A minibinder against 50S ribosomal protein L15

The target is 50S ribosomal protein L15 from an uncultured bacterium.

Target sequence: MRSPKRGFTNIFKKQYDIVNLKDLERFADAESVTIQTLAEAGIVSGKKPVKLLANGEIASALSITVNACSEAAARKINDAGGKVEIV

Starting binder: HAYHYSAEMADAIEVFEPGFIAYDMARRGELSPAEKEQVKRGFRELYDRTARHFSEEARRFLRNFYRELLAVLNQ

This is the structural model for those sequences.
């Protein structure tokens, strides 16, 4: 019998398509990148929420819209003068 | 805690936060047998789906953590 305490239901259920900063290199000249942009480029499926992770580097001020973003990725985007929007 | 990790390691810790939560709950005796099995399966499935996005250092850390998690879950 499960304890009535807070906590455990479905903690692994959230599944993301993952995008790393290195996957964004082709968009260096873009003003903004959206989930649709990523799906049209074949980087994500378009069927799952998207999480941005920090592997790689970004040198340009890029505005990116994703469903989730790691702290490290947000910092690298912000340090380059860009911003992350979460939808 | 204040941890000093590479960005890739920090990402792995963030993505696998459910595993660390489950570890704490298991140590406190707060997981039923069914919940323990869900944790074992859920962590492995998450790892298998996401591992290619992480460095080898992060992957090694996650595998070592999973071993410790299994040890606690199998008590």
């Amino acid at each position: 019998m499960r304890s009535p305490k807070r906590g455990f239901t479905n903690i692994f259920k959230k599944q993301y398509d993952i995008v790393n900063l290195k996957d964004l290199e082709r968009f260096a000249d873009a003003e903004s990148v959206t989930i649709q942009t990523l799906a049209e480029a074949g980087i994500v499926s378009g069927k799952k929420p998207v999480k941005l992770l920090a592997n790689g580097e970004i040198a340009s001020a890029l505005s990116i819209t994703v469903n989730a973003c790691s702290e490290a990725a947000a910092r690298k985007i912000n340090d380059a003068g860009g911003k992350v929007e979460i939808v | 805690h204040a941890y000093h990790y590479s960005a890739e390691m920090a990402d792995a810790i963030e993505v696998f936060e459910p595993g660390f939560i489950a570890y704490d709950m298991a140590r406190r005796g707060e997981l039923s047998p069914a919940e323990k099995e869900q944790v074992k399966r859920g962590f492995r499935e998450l790892y298998d789906r996401t591992a290619r996005h992480f460095s080898e250092e992060a992957r090694r850390f996650l595998r070592n953590f999973y071993r410790e998690l299994l040890a606690v879950l199998n008590q």

All structures and effects on binding described here are computed estimates that have not been tested by experiment.

1. Mutant p.Glu8Leu with p.Phe43Tyr is predicted to bind far more weakly than the starting design, which remains the incumbent. Originally, Glu8 in the binder's first helix rests against target Asn55, and Phe43 in its second helix against target Phe12. The variant has no reliable bound model. Removing a charge beside a polar residue or adding a hydroxyl to a hydrophobic contact could each be responsible.

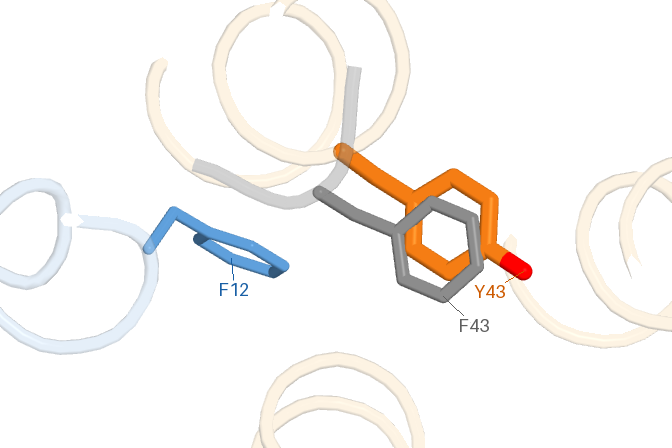
The p.Phe43Tyr site with target Phe12, showing the old side chain in gray, the new one in orange and the target in blue. Each close-up shows one of several predicted models, with close polar atoms joined by dashes; some don't hold up in repeat predictions, and the text doesn't count them.

2. For the p.Glu14Leu variant, we'd expect much weaker binding than the incumbent's. Glu14, in the first helix, forms a salt bridge with target Lys51, lies against target Ser70 and hydrogen-bonds to the backbone of target Glu71. Leucine can supply neither polar interaction, which probably explains why no convincing complex emerges.

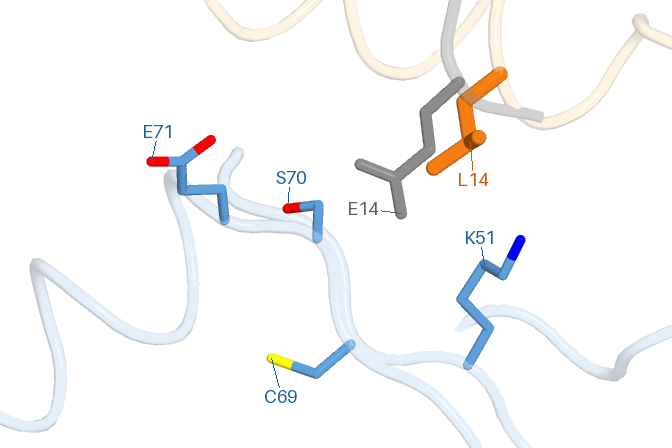
The p.Glu14Leu site with target Lys51, Cys69, Ser70 and Glu71.

3. In a word, the prediction for p.Phe43Leu is worse. Leucine still meets target Phe12, but binder Thr50 loses its contact with target Ile18. An aromatic ring may fill this space better and help seat the second helix.

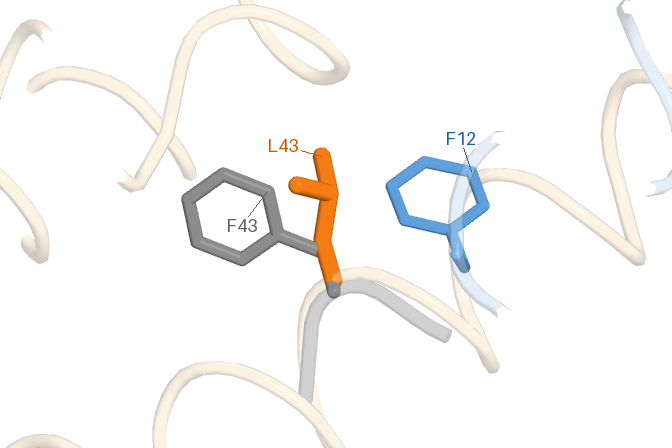
The p.Phe43Leu site with target Phe12.

4. Predicted binding after p.Ala10Gln and p.Thr50Asn is better than the incumbent's, and both mutations are carried forward. In the first helix, Ala10 has no steady partner, whereas glutamine just reaches target Ala72 and Arg75. In the second, Thr50 sits against target Ile18, which asparagine only grazes. These faint contacts do not explain the gain, and neither mutation can be credited alone.

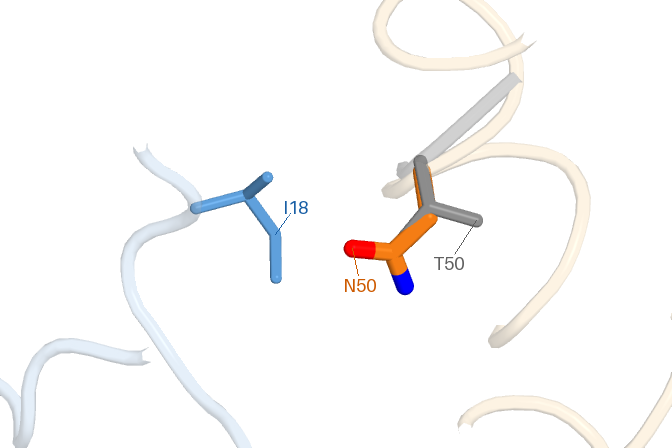
The p.Thr50Asn site with target Ile18.

5. The computed binding call for p.Gln38Arg is essentially no change. Gln38, in the second helix, skims target Phe8, Asn10 and Phe12. Arginine settles against target Thr9, and binder Glu8 gains a hydrogen bond to target Asn55. The new contacts bring no clear benefit, so Gln38 stays.

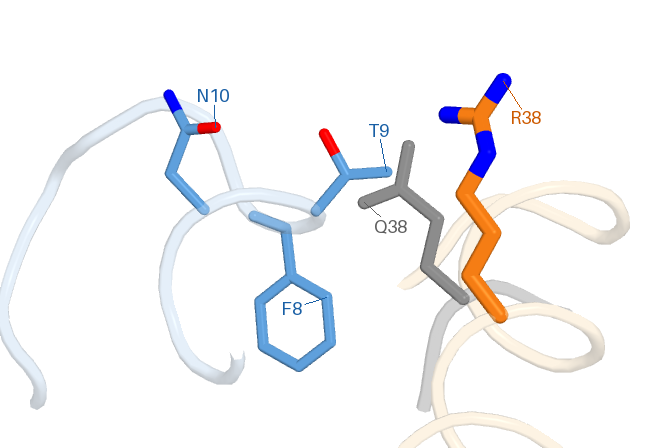
The p.Gln38Arg site with target Phe8, Thr9 and Asn10.

6. It seems that p.Pro18Leu, placed in the incumbent, is highly unfavorable to predicted binding. Pro18, in the first helix, nestles against target Ile11 and Phe12, and with leucine the complex cannot be modeled with confidence. Both residues are nonpolar, so proline's compact ring or its effect on the helix's shape is probably what matters.

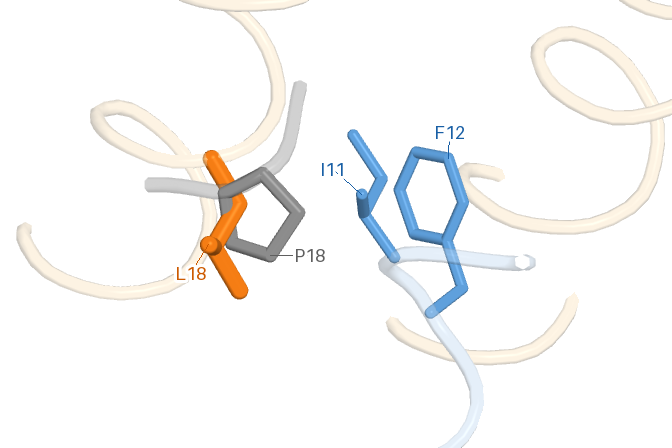
The p.Pro18Leu variant laid onto the earlier design's pose, with target Ile11 and Phe12.

7. Mutant p.Asp11Ala with p.His53Asn shows sharply diminished binding in the prediction, with no dependable placement on the target. Asp11, in the first helix, contacts target Leu53 and Ala54 and hydrogen-bonds to target Ser70 and the Ala54 backbone. His53, in the second, lies on target Ile18 and makes a backbone hydrogen bond with target Asn20. Alanine cannot replace the carboxylate's bonds, and asparagine offers less packing surface than histidine; either could contribute.

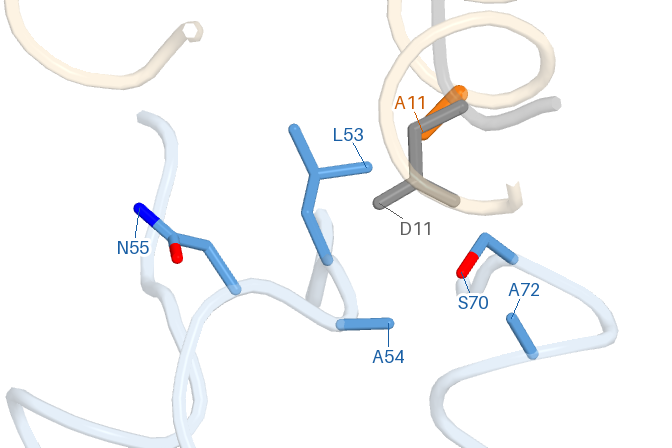
The p.Asp11Ala site with target Leu53, Ala54, Asn55, Ser70 and Ala72.

8. For the variant combining p.Ala22Val and p.Phe43Ser, we'd expect weaker binding than the incumbent's. Ala22, in the first helix, only brushes target Ile11, while valine reaches target Phe8 and Phe12. Serine, however, gives up most of Phe43's contact with target Phe12. Binder Arg49 gains a hydrogen bond to that residue's backbone, but binder Val39 loses touch with it, and binder His53 loses its bond to target Asn20. Given variant 3, the missing ring is the likelier cause, though valine's own effect is unknown.

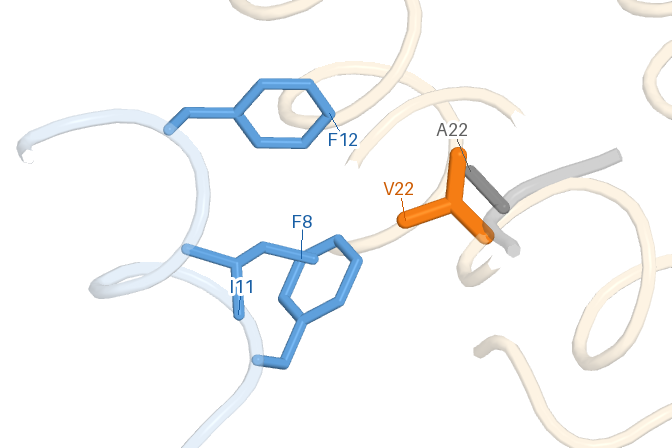
The p.Ala22Val site with target Phe8, Ile11 and Phe12.

9. Summed up in a word, p.Arg49Lys is predicted to be neutral. Arg49, in the second helix, rests on target Gln15. Lysine keeps the charge but makes only a glancing contact, while binder Asn50 closes onto target Ile18. The two shifts may offset each other, and Arg49 stays.

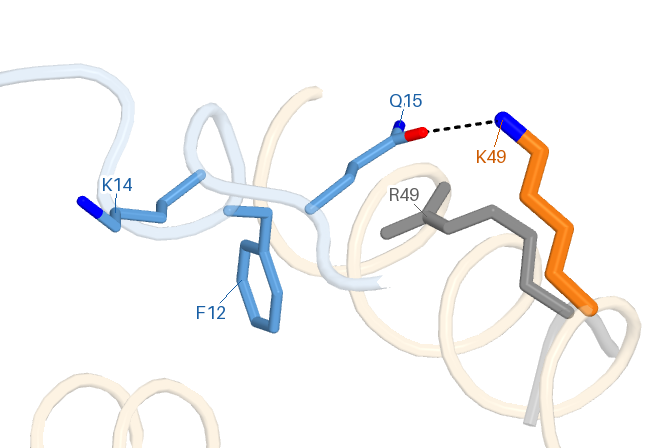
The p.Arg49Lys site with target Phe12, Lys14 and Gln15.

10. Modeled binding after p.Glu30Asp is on par with the incumbent's. Glu30, in the loop following the first helix, hardly reaches target Ser3; with aspartate, a backbone hydrogen bond forms there. This peripheral contact appears to count for little, and Glu30 stays.

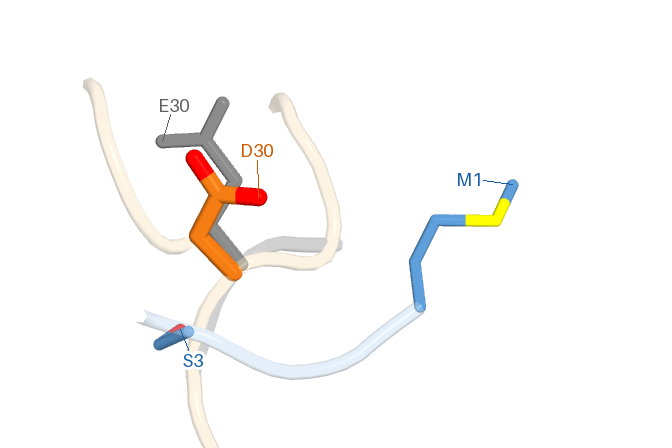
The p.Glu30Asp site with target Met1 and Ser3.

11. The computed binding call for p.Glu8Arg is a large loss. Glutamate lies against target Asn55, whereas the arginine variant finds no credible bound arrangement. A longer, positive side chain may be a poor match for this loop on a target already rich in lysine and arginine.

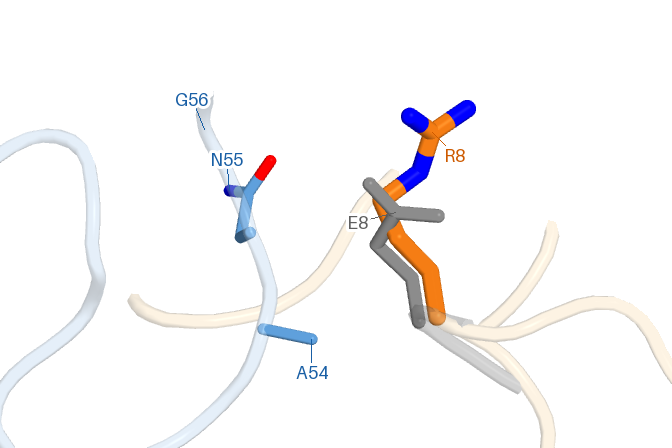
The p.Glu8Arg site with target Ala54, Asn55 and Gly56.

12. It seems that p.Val15His is favorable to predicted binding, and this variant becomes the incumbent. Val15, in the first helix, contacts target Leu53; histidine instead lies against target Lys51 and hydrogen-bonds to it. Binder Ala22 now meets target Phe8, and binder Arg49 bonds to the backbone of target Phe12 and Lys14, so the ring may seat the whole binder better. Binder Glu14 loses its salt bridge to target Lys51, suggesting that its backbone bond to target Glu71 may be the more important loss in variant 2.

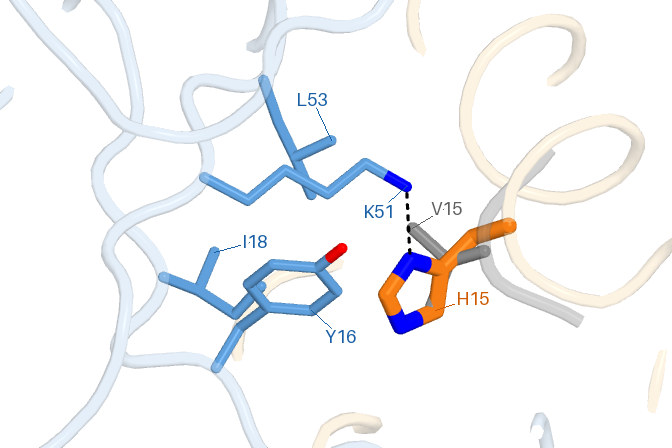
The p.Val15His site with target Tyr16, Ile18, Lys51 and Leu53.

13. Mutant p.Glu8Gln with p.Met25Asn has diminished predicted binding. Glutamine keeps Glu8's contact with target Asn55 but drops the charge. Met25, in the first helix, spans target Lys5 and Phe8, while the shorter, polar asparagine reaches only Lys5. Uncovering target Phe8 is a plausible cost, but it cannot be separated from the loss of charge.

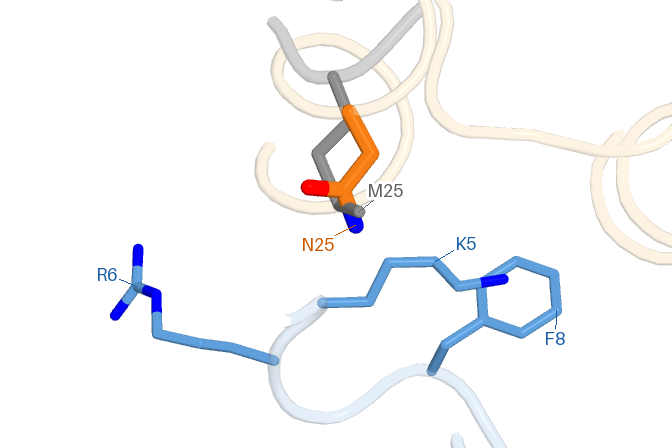
The p.Met25Asn site with target Lys5, Arg6 and Phe8.

14. For the variant combining p.Ile21Met and p.Val39Phe, we'd expect binding to fall below the incumbent's. In the first helix, Ile21 sits on target Phe8, whereas methionine only grazes target Ile11. In the second, phenylalanine keeps Val39's contacts with target Phe8 and Phe12. Binder Ala22 loses target Phe8, and binder Arg49 loses its bond to the backbone of target Lys14. The larger ring may crowd the site, or methionine may simply fit less well.

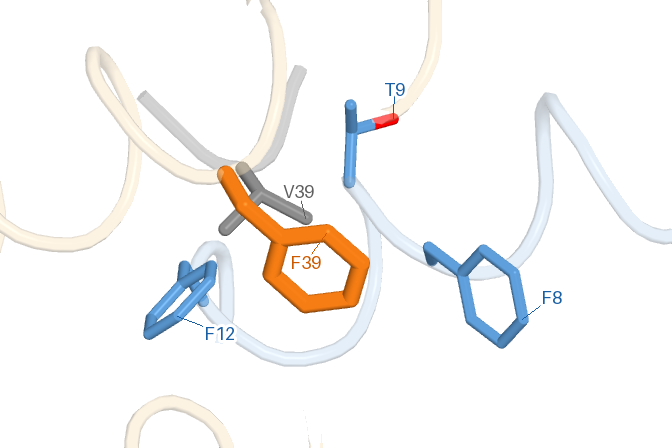
The p.Val39Phe site with target Phe8, Thr9 and Phe12.

15. The short verdict on p.Phe54Met is that predicted binding is far worse. Phe54, in the loop after the second helix, covers target Leu53, and methionine leaves no trustworthy model of the complex. A flexible hydrophobic chain apparently cannot stand in for the broad, rigid ring.

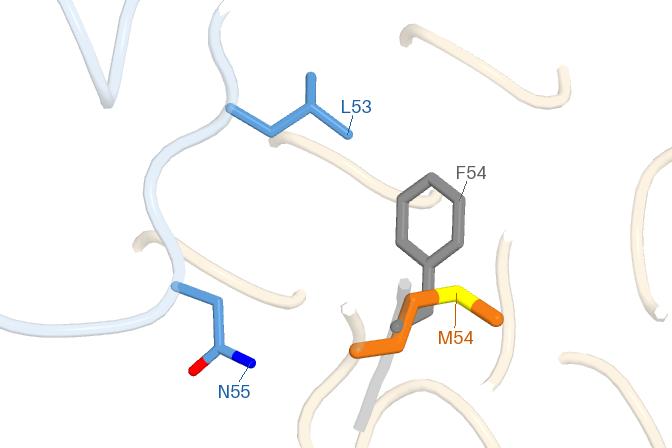
The p.Phe54Met site with target Leu53 and Asn55.

16. Predicted binding after p.Glu8Arg and p.His15Lys is far worse than the incumbent's, and the variant cannot be placed reliably. The mutations replace Glu8 beside target Asn55 and His15, the hydrogen-bond partner of target Lys51. Lysine could repel that residue, but p.Glu8Arg alone causes a similarly large loss in variant 11, so lysine's own effect remains unknown.

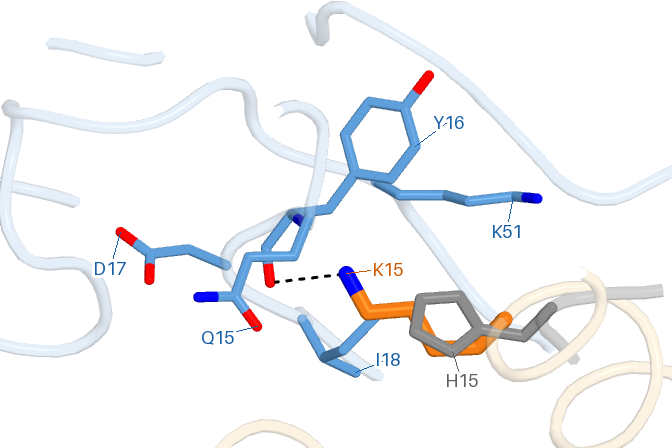
The p.His15Lys site with target Gln15, Tyr16, Asp17, Ile18 and Lys51.

17. The computed binding call for p.His15Phe is no appreciable change, and His15 stays. Phenylalanine gives up the hydrogen bond to target Lys51 but lies against target Tyr16, Ile18 and Lys51. Wider packing may make up for the bond, suggesting that a flat ring is the useful feature here.

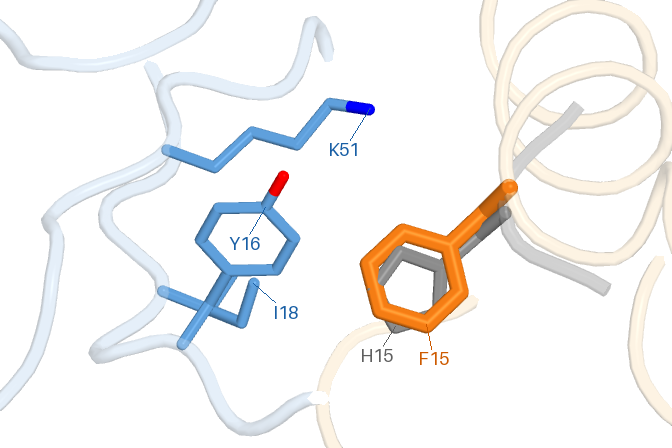
The p.His15Phe site with target Tyr16, Ile18 and Lys51.

The best design overall is variant 12, carrying p.Ala10Gln, p.Val15His and p.Thr50Asn. It is predicted to bind far better than the starting design, with a confidently modeled interface in which binder Gln10 hydrogen-bonds to target Arg75 and binder Asn50 rests on target Ile18.

Final binder: HAYHYSAEMQDAIEHFEPGFIAYDMARRGELSPAEKEQVKRGFRELYDRNARHFSEEARRFLRNFYRELLAVLNQ

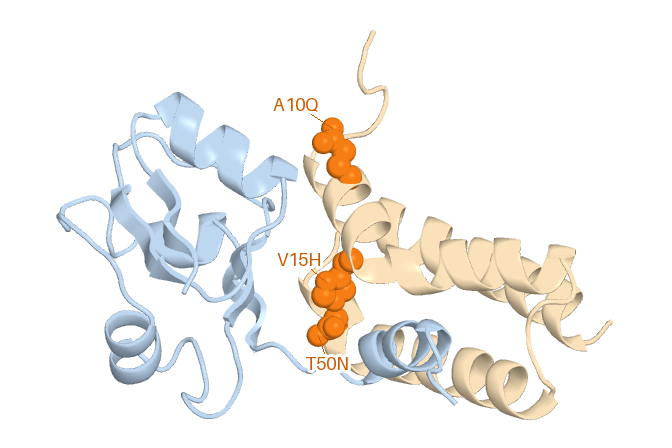
The whole final complex, with the target in pale blue, the binder in pale orange and the side chains that differ from the start as orange spheres.

The predictions favor a binder that covers target Phe8, Ile11 and Phe12 with closely fitted nonpolar side chains. Pro18 and Phe43 have the clearest support, while the case for Ile21, Met25 and Val39 rests on paired mutations. They also favor an aromatic ring at binder position 54 over target Leu53, and histidine or phenylalanine at position 15 beside target Lys51.

On the polar side, they favor Glu14 bonding to the backbone of target Glu71 and Glu8 beside target Asn55. Asp11 and His53 are worth keeping as a pair, as are Gln10 and Asn50. Binder positions 30, 38 and 49 tolerate the polar replacements tried, without clear gain. The changes to avoid, according to the models, are arginine at position 8, leucine at 14 or 18, and loss of the ring at 43 or 54.